The binder covered a largely helical surface on a MerR-family transcriptional regulator from the Terrabacteria group, where exposed aromatic and aliphatic side chains lay among charged ones. The binder was a nanobody, numbered here sequentially along its chain. All structures and changes in binding were computational predictions, and none was checked by experiment.

Target sequence, possibly a single domain: MKTVNEVSKIAGISIRTLQYYDKIGLLKPSAYSESGYRLYGDEDLKVLQSILLFKALEFPLKEIKEIITSKHYSRNLKLKDKV

Starting nanobody: QVQLVESGGGSVQAGGSLRLSCAASGVLSSLDEIGWFRQAPGKQREFVAAIDVVFDSTYYADSVKGRFTITRDNAKNTMYLQMDSLKPEDTAVYYCNALLILRNGQSYDYWGQGTQVTVSS

Computed backbone of the complex, before any changes:
Amino acid sequence: MKTVNEVSKIAGISIRTLQYYDKIGLLKPSAYSESGYRLYGDEDLKVLQSILLFKALEFPLKEIKEIITSKHYSRNLKLKDKV
Amino acid sequence: QVQLVESGGGSVQAGGSLRLSCAASGVLSSLDEIGWFRQAPGKQREFVAAIDVVFDSTYYADSVKGRFTITRDNAKNTMYLQMDSLKPEDTAVYYCNALLILRNGQSYDYWGQGTQVTVSS
């Protein structure tokens, strides 16, 4: 599990962007520390990479959220992890 | 660049109402989030209310829910904070805020100069 600060450094995005993604339900942390810090797992980081790819391709944020939160997309992401 | 200018602050007795305005020099609908923060003397700046511009959702701090209402008028490029049932603990400098998320995932926060709200008992 990684903190928001660690994810910010790895992904090269601001902490503020990650907080915004949590607020709008685009990428929520999988857990919280005892002191209330956001914690992200490996699956969350793969979802984040997909979000950043779609943003680089100039997809509107509404469309990205629909893609990322769809049942079909979540199932496909899990299957890729098992392969 | 976005410049934010607050107005409408002042003094009011407890139970009263005030309406704050934030006029923007940029287009509010092109931002990701717009809102209000406040800072009482000797305290950290705290969140009050926000509009998520992308999904048009509103968010409130628990301490103001049911008493404060955030709205915007895109034609006037202005957002508002209607503050009802004011309490002495609402006394603070209120700041207009705007968030821009860049394509590369970096972000900018724009801040107004602040407007004083004083609620006397």

All mutations were in the nanobody. Each variant was made from the best design up to that point, termed the reference, and its mutations were carried forward only if it outperformed that design.

## Variant 1

Asp52Ser + Leu102Ala + Gln106Gly altered CDR2 and CDR3. Asp52 had hydrogen-bonded to target Tyr20 and packed against Tyr20 and Ile24, Leu102 had grazed target Lys55, and Gln106 had hydrogen-bonded to the target Gly12 backbone. With these mutations, predicted binding was diminished. Ser52 kept its hydrogen bond but lost the packing, and Gly106 lost the bond to Gly12. Either loss could have contributed.

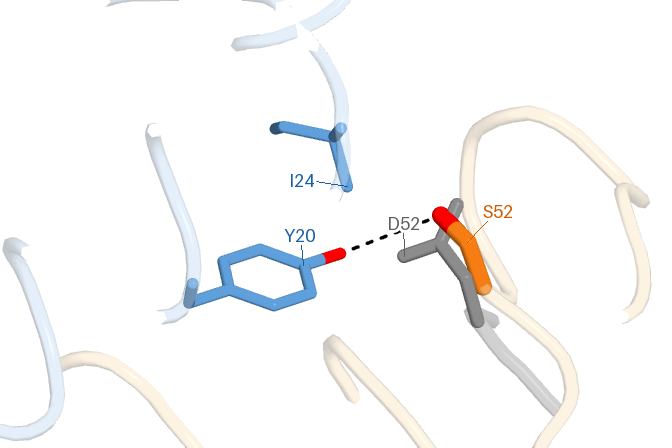
Asp52Ser near target Tyr20 and Ile24, with the old side chain gray, the new one orange and target residues blue. Only one of the repeated predictions is pictured each time, with dashes for its possible hydrogen bonds; only those that persist from model to model count as bonds in the text.

## Variant 2

Asn97Trp + Ile101Asn + Ser107Glu changed CDR3. Asn97 had brushed target Arg16, Ile101 had rested on target Thr17 and Tyr20, and Ser107 had hydrogen-bonded to target Ser14 and packed against Arg16. Relative to the reference, computed affinity fell sharply. No reliable complex emerged, perhaps because a hydrophobic contact became polar while two small residues grew.

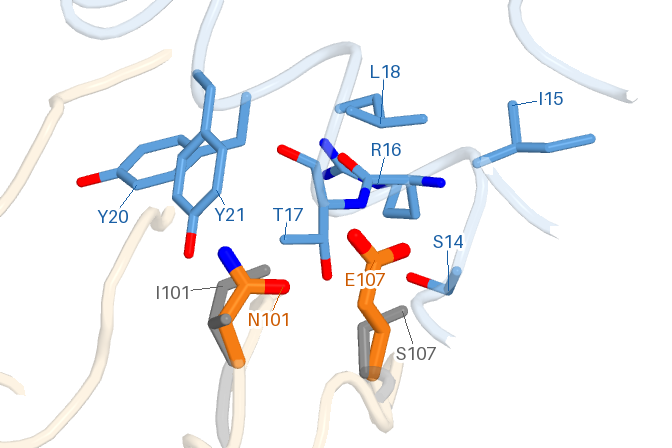
Ser107Glu and Ile101Asn overlaid on the reference pose, near target Ser14, Arg16, Thr17 and Tyr20.

## Variant 3

Leu99Phe + Arg103Lys replaced a CDR3 leucine lying against target Arg16 and Tyr20 and an arginine salt-bridged to target Glu58. Predicted affinity improved, and this variant became the reference.

Phe99 additionally reached target Thr17, while Lys103 kept the salt bridge and formed a backbone hydrogen bond with target Ala56. Binder Asn97 gained a hydrogen bond to Arg16, and binder Glu33 and Ile101 gained packing on target Tyr20 and Tyr21, respectively. Binder Gly105 and Gln106 lost their hydrogen bonds. The broader ring may have seated the loop better, although neither mutation was tested alone.

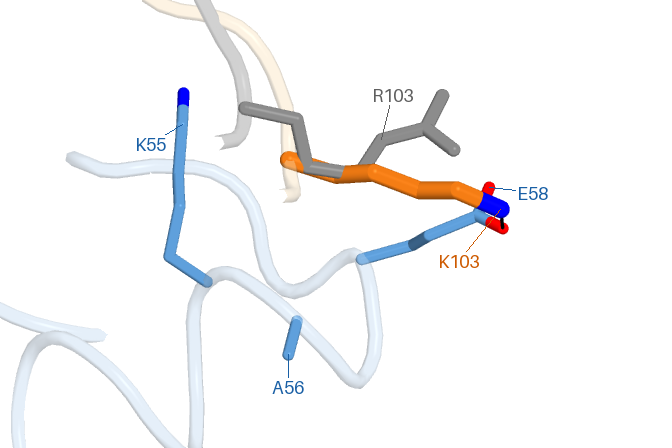
Arg103Lys beside target Lys55, Ala56 and Glu58.

## Variant 4

Asp52Asn + Gly105Leu neutralized the aspartate contacting target Tyr20 and Ile24 and enlarged a CDR3 glycine that had skimmed target Ile13 and Thr17. The variant was predicted to perform far worse than the reference. Asn52 retained the aspartate's contacts, and Leu105 packed against target Ile13, Leu52 and Lys55. However, binder Ile101 lost its hold on target Tyr21 and Lys55, suggesting that the added bulk displaced the loop. The lost charge may also have mattered.

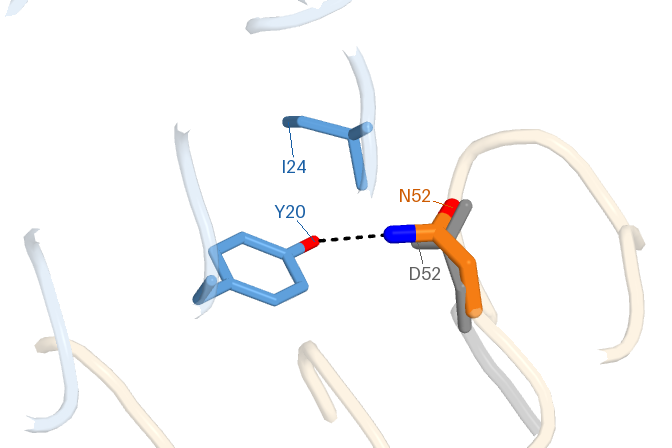
Asp52Asn next to target Tyr20 and Ile24.

## Variant 5

In Phe55Leu + Ser107Phe, the original CDR2 phenylalanine had lain across target Ile24, Lys62 and Lys65, and the serine had hydrogen-bonded to target Ser14 and Thr17. Carrying both mutations, the binder was severely impaired in modelled binding. Its placement was uncertain. Leucine offers less surface to the lysines' aliphatic stems, and phenylalanine cannot replace a hydroxyl's hydrogen bonds, so either change was a plausible cause.

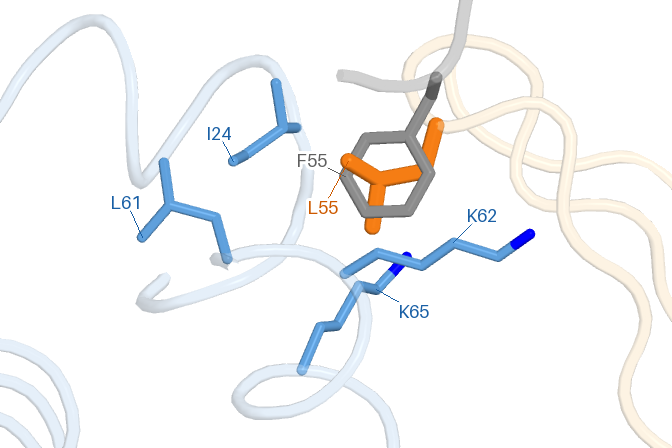
Phe55Leu with target Ile24, Leu61, Lys62 and Lys65.

## Variant 6

Asp32Val + Phe99Tyr + Asp109Tyr affected the neighbors of target Arg16 and Tyr20. Asp32, in CDR1, had packed against Tyr20 and bonded to it through the backbone, Phe99 had covered both residues, and Asp109 had formed a salt bridge with Arg16. In the presence of these mutations, binding appeared greatly diminished in the prediction. No dependable pose was found. Removing two acids near a basic surface offered one explanation.

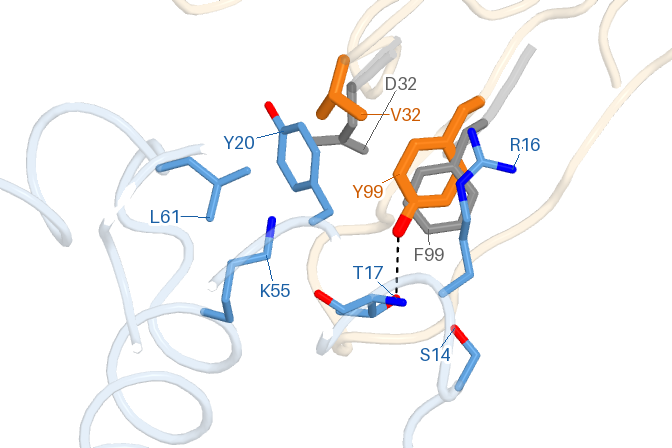
Phe99Tyr and Asp32Val near target Arg16, Thr17 and Tyr20.

## Variant 7

Asp52Glu + Lys103Arg exchanged like charges at the positions facing target Tyr20 and Ile24, and target Ala56 and Glu58, respectively. The pair kept predicted affinity near baseline and was not retained. Both new residues reproduced their predecessors' contacts, suggesting that these sites tolerated a different length when charge was preserved.

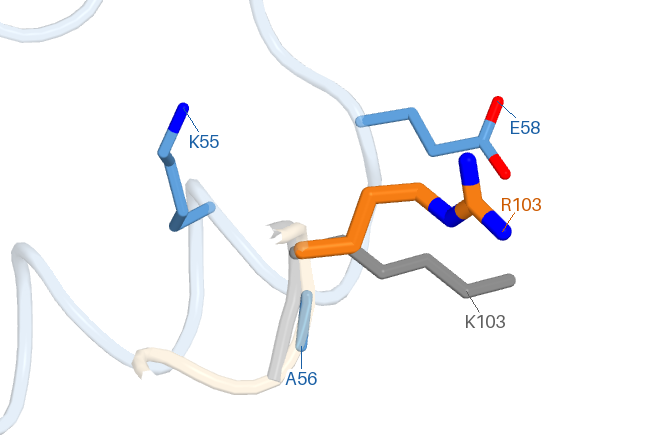
Lys103Arg facing target Lys55, Ala56 and Glu58.

## Variant 8

Phe55Val + Ser107Thr + Asp109Thr introduced three β-branched residues. Phe55 had contacted target Ile24, Lys62 and Lys65, Ser107 had bonded to target Ser14 and Thr17, and Asp109 had paired with target Arg16. Computed affinity was heavily compromised. The binder could not be placed reliably, possibly because it gave up an aromatic contact and a salt bridge together.

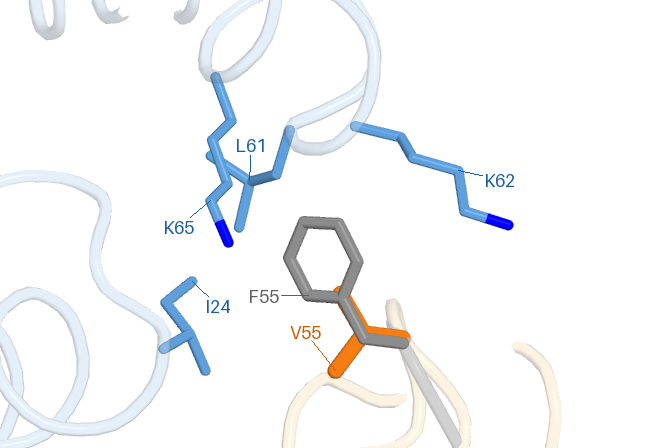
Phe55Val overlaid on the reference pose, among target Ile24, Leu61, Lys62 and Lys65.

## Variant 9

Asp52Glu + Tyr59Phe + Phe99Ser altered residues that had touched target Tyr20 and Ile24, target Lys23, and target Arg16, Thr17 and Tyr20, respectively. This variant was expected to bind much less well than the reference. It yielded no trustworthy complex. Since Glu52 had been tolerated in variant 7, loss of the Phe99 ring seemed the likeliest cause, though the Tyr59 hydroxyl could not be excluded.

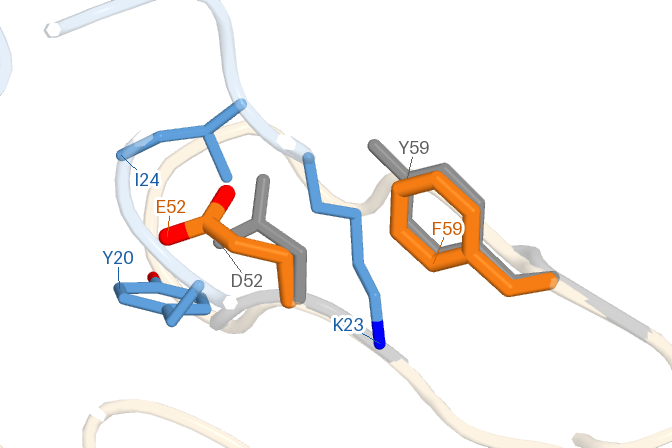
Asp52Glu and Tyr59Phe overlaid on the reference pose, beside target Tyr20, Lys23 and Ile24.

## Variant 10

Leu102Ala + Lys103Arg + Gln106Leu remodelled CDR3. Leu102 had only grazed target Lys55, Lys103 had engaged target Ala56 and Glu58, and Gln106 had made no stable contact. Carrying these mutations, the binder was improved in predicted binding and became the reference.

Arg103 kept the salt bridge and added packing and another hydrogen bond at Ala56. Ala102 and Leu106 remained peripheral, and binder Asp109 lost its packing on target Arg16. Arginine's additional hydrogen-bond donors may have helped, but the same mutation had brought no gain in variant 7, so its neighbors possibly shaped the loop in its favor.

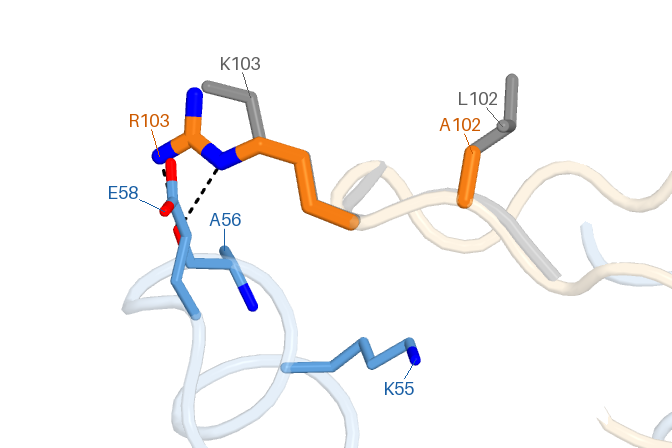
Lys103Arg and Leu102Ala alongside target Lys55, Ala56 and Glu58.

## Variant 11

Leu106Phe + Ser107Thr enlarged a leucine in slight contact with target Gly12 and a serine hydrogen-bonded to target Ser14. With this pair, modelled binding was greatly diminished. Phe106 found no lasting partner, while Thr107 kept the hydrogen bond and also packed against Ser14. These contacts did not explain so large a decline.

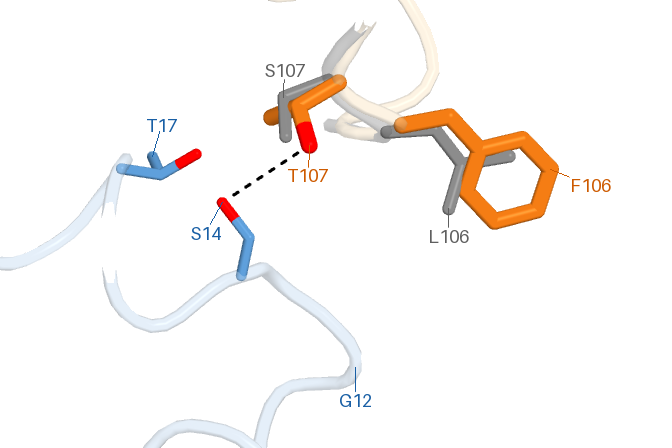
Ser107Thr and Leu106Phe near target Gly12, Ser14 and Thr17.

## Variant 12

Asp32Asn + Asp52Ser + Phe99Leu changed three residues that had all packed against target Tyr20, the first two also hydrogen-bonding to it. Against the reference baseline, predicted affinity dropped steeply. No convincing pose remained. Leu99 had supported a complex in the starting design, so the cause was probably cumulative, with less packing and less negative charge around one tyrosine.

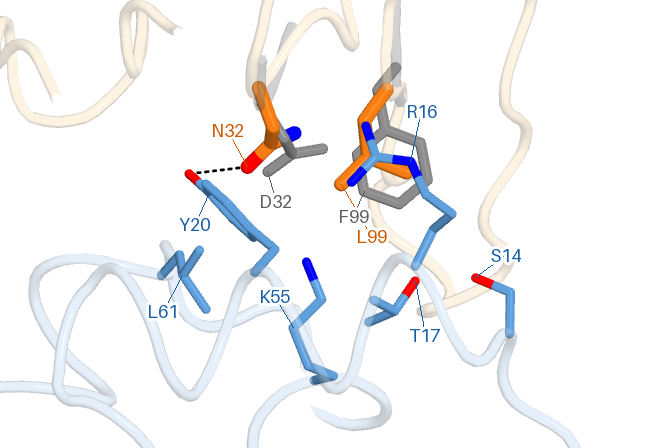
Phe99Leu and Asp32Asn near target Arg16, Thr17 and Tyr20.

## Variant 13

Asp52Lys + Asn97Trp + Arg103Glu reversed two charges and added a bulky ring. Asp52 had bonded to target Tyr20, Asn97 to target Arg16, and Arg103 to target Ala56 and Glu58. Predicted affinity was severely compromised, and the binding mode was unresolved. In the earlier arrangement, Glu103 would have faced Glu58 and Lys52 a lysine-rich surface, making repulsion a reasonable inference.

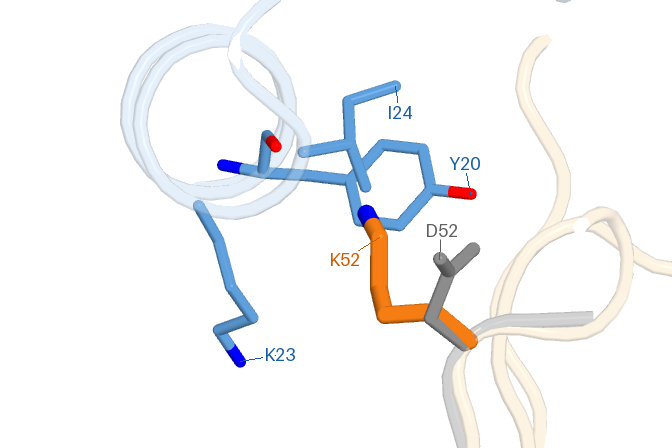
Asp52Lys overlaid on the reference pose, with target Tyr20, Lys23 and Ile24.

## Variant 14

Asn97Thr + Ser107Glu replaced the hydrogen-bonding partners of target Arg16 and Ser14, respectively. In the calculation, the variant performed far worse than the reference. No secure placement was obtained. Every replacement of Ser107 had been larger and had accompanied a steep decline, hinting at limited room, although none was made alone.

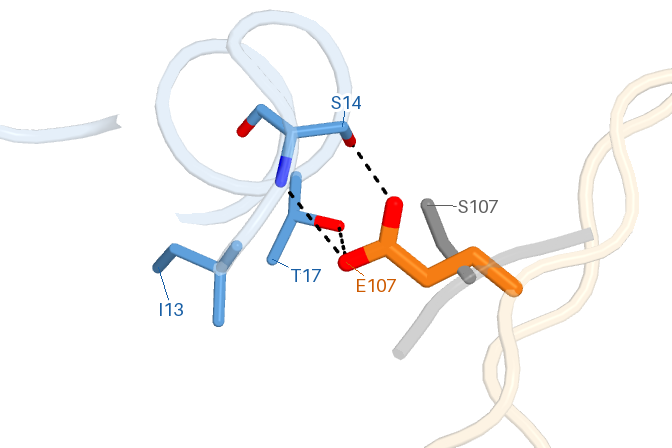
Ser107Glu close to target Ile13, Ser14 and Thr17.

## Variant 15

Asp32Asn + Asp52Ser + Arg103Leu removed two acids contacting target Tyr20 and the arginine anchored at target Ala56 and Glu58. The resulting binder was strongly impaired in predicted binding. Asn32 preserved its contacts, but Ser52 merely brushed Tyr20 and target Ile24. Leu103 formed neither the salt bridge nor the Ala56 bonds, and binder Ile101 lost its backbone bond to target Lys55. Weakening both regions probably accounted for the decline.

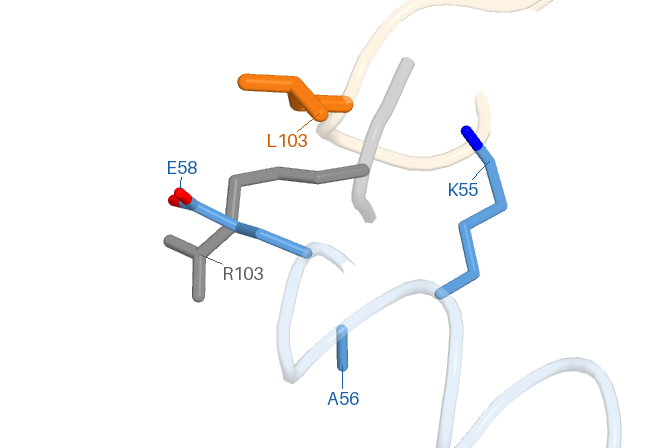
Arg103Leu opposite target Lys55, Ala56 and Glu58.

## Variant 16

Phe99Leu + Ile101Val shortened two hydrophobic residues. Phe99 had covered target Arg16, Thr17 and Tyr20, while Ile101 had contacted target Thr17, Tyr20, Tyr21 and Lys55. In their shortened form, predicted binding was much diminished.

Leu99 no longer reached Thr17, and Val101 lost Tyr21 and Lys55. Binder Asn97 lost its bond to Arg16, and binder Arg103 its backbone bond to target Ala56. Binder Gly105 regained its original hydrogen bonds, suggesting that the less well-filled loop had slipped back toward its starting arrangement.

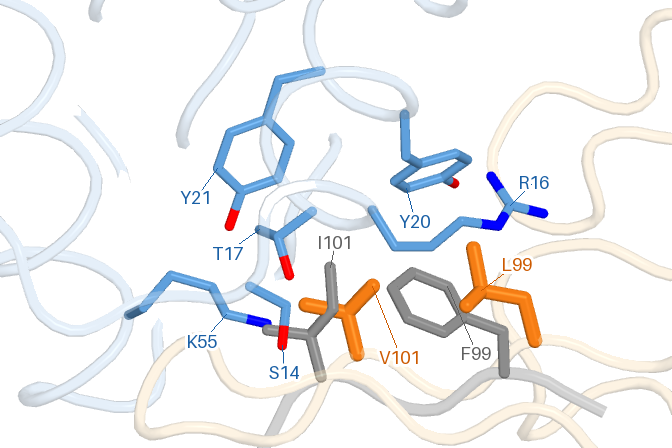
Ile101Val and Phe99Leu with target Arg16, Thr17, Tyr20, Tyr21 and Lys55.

## Variant 17

Asp32Ser + Tyr59Met + Gly105Tyr changed all three CDRs. Asp32 had packed against and bonded to target Tyr20, Tyr59 had rested on target Lys23, and Gly105 had skimmed target Ile13. The combination lowered computed affinity far below baseline.

Ser32 lost the backbone hydrogen bond, while Met59 maintained contact. Tyr105 packed against target Ile13, Leu52, Lys55 and Ala56 and bonded to the Leu52 backbone, but binder Glu33, Asp52 and Ile101 each lost packing. As in variant 4, bulk at position 105 may have added contacts at the expense of established ones.

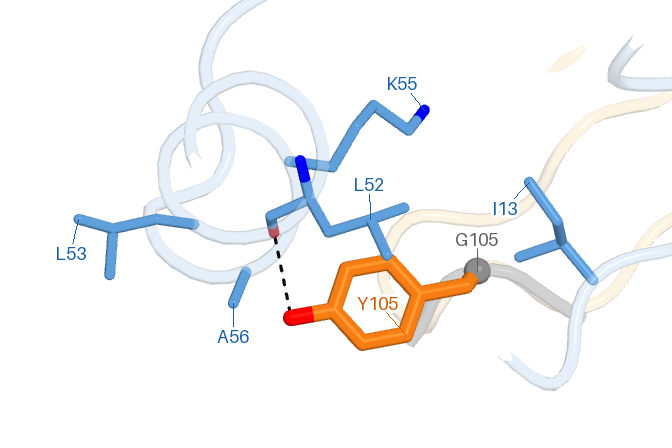
Gly105Tyr among target Ile13, Leu52, Lys55 and Ala56.

## Resulting design and target preferences

Variant 10 was the best overall, differing from the start by Leu99Phe + Leu102Ala + Gln106Leu. It was predicted to bind far better than the starting nanobody, with moderate confidence in the modelled interface.

Final nanobody: QVQLVESGGGSVQAGGSLRLSCAASGVLSSLDEIGWFRQAPGKQREFVAAIDVVFDSTYYADSVKGRFTITRDNAKNTMYLQMDSLKPEDTAVYYCNAFLIARNGLSYDYWGQGTQVTVSS

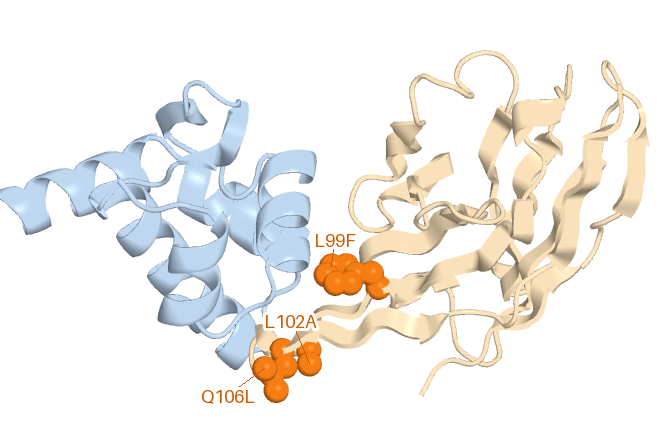
The final complex, with the target pale blue, the binder pale orange and side chains differing from the start as orange spheres.

The predictions favored large hydrophobic side chains over target Thr17 and Tyr20, supplied by binder Phe99 and Ile101, and the binder's Phe55 ring across target Ile24, Lys62 and Lys65. Around these, they favored complementary charge: binder Glu33 and Asp109 paired with target Arg16, Glu33 also with target Lys23, and a basic residue at binder position 103 with target Glu58. Binder Asp32 and an acid at position 52 suited target Tyr20, while the small polar Asn97 and Ser107 of the binder suited target Arg16 and Ser14.

Because mutations were always combined, these individual preferences remained inferences. Taken together, the predictions argued against shrinking the hydrophobic contacts, removing or reversing interface charges, and enlarging binder Gly105 or Ser107, even where the larger side chain made new contacts.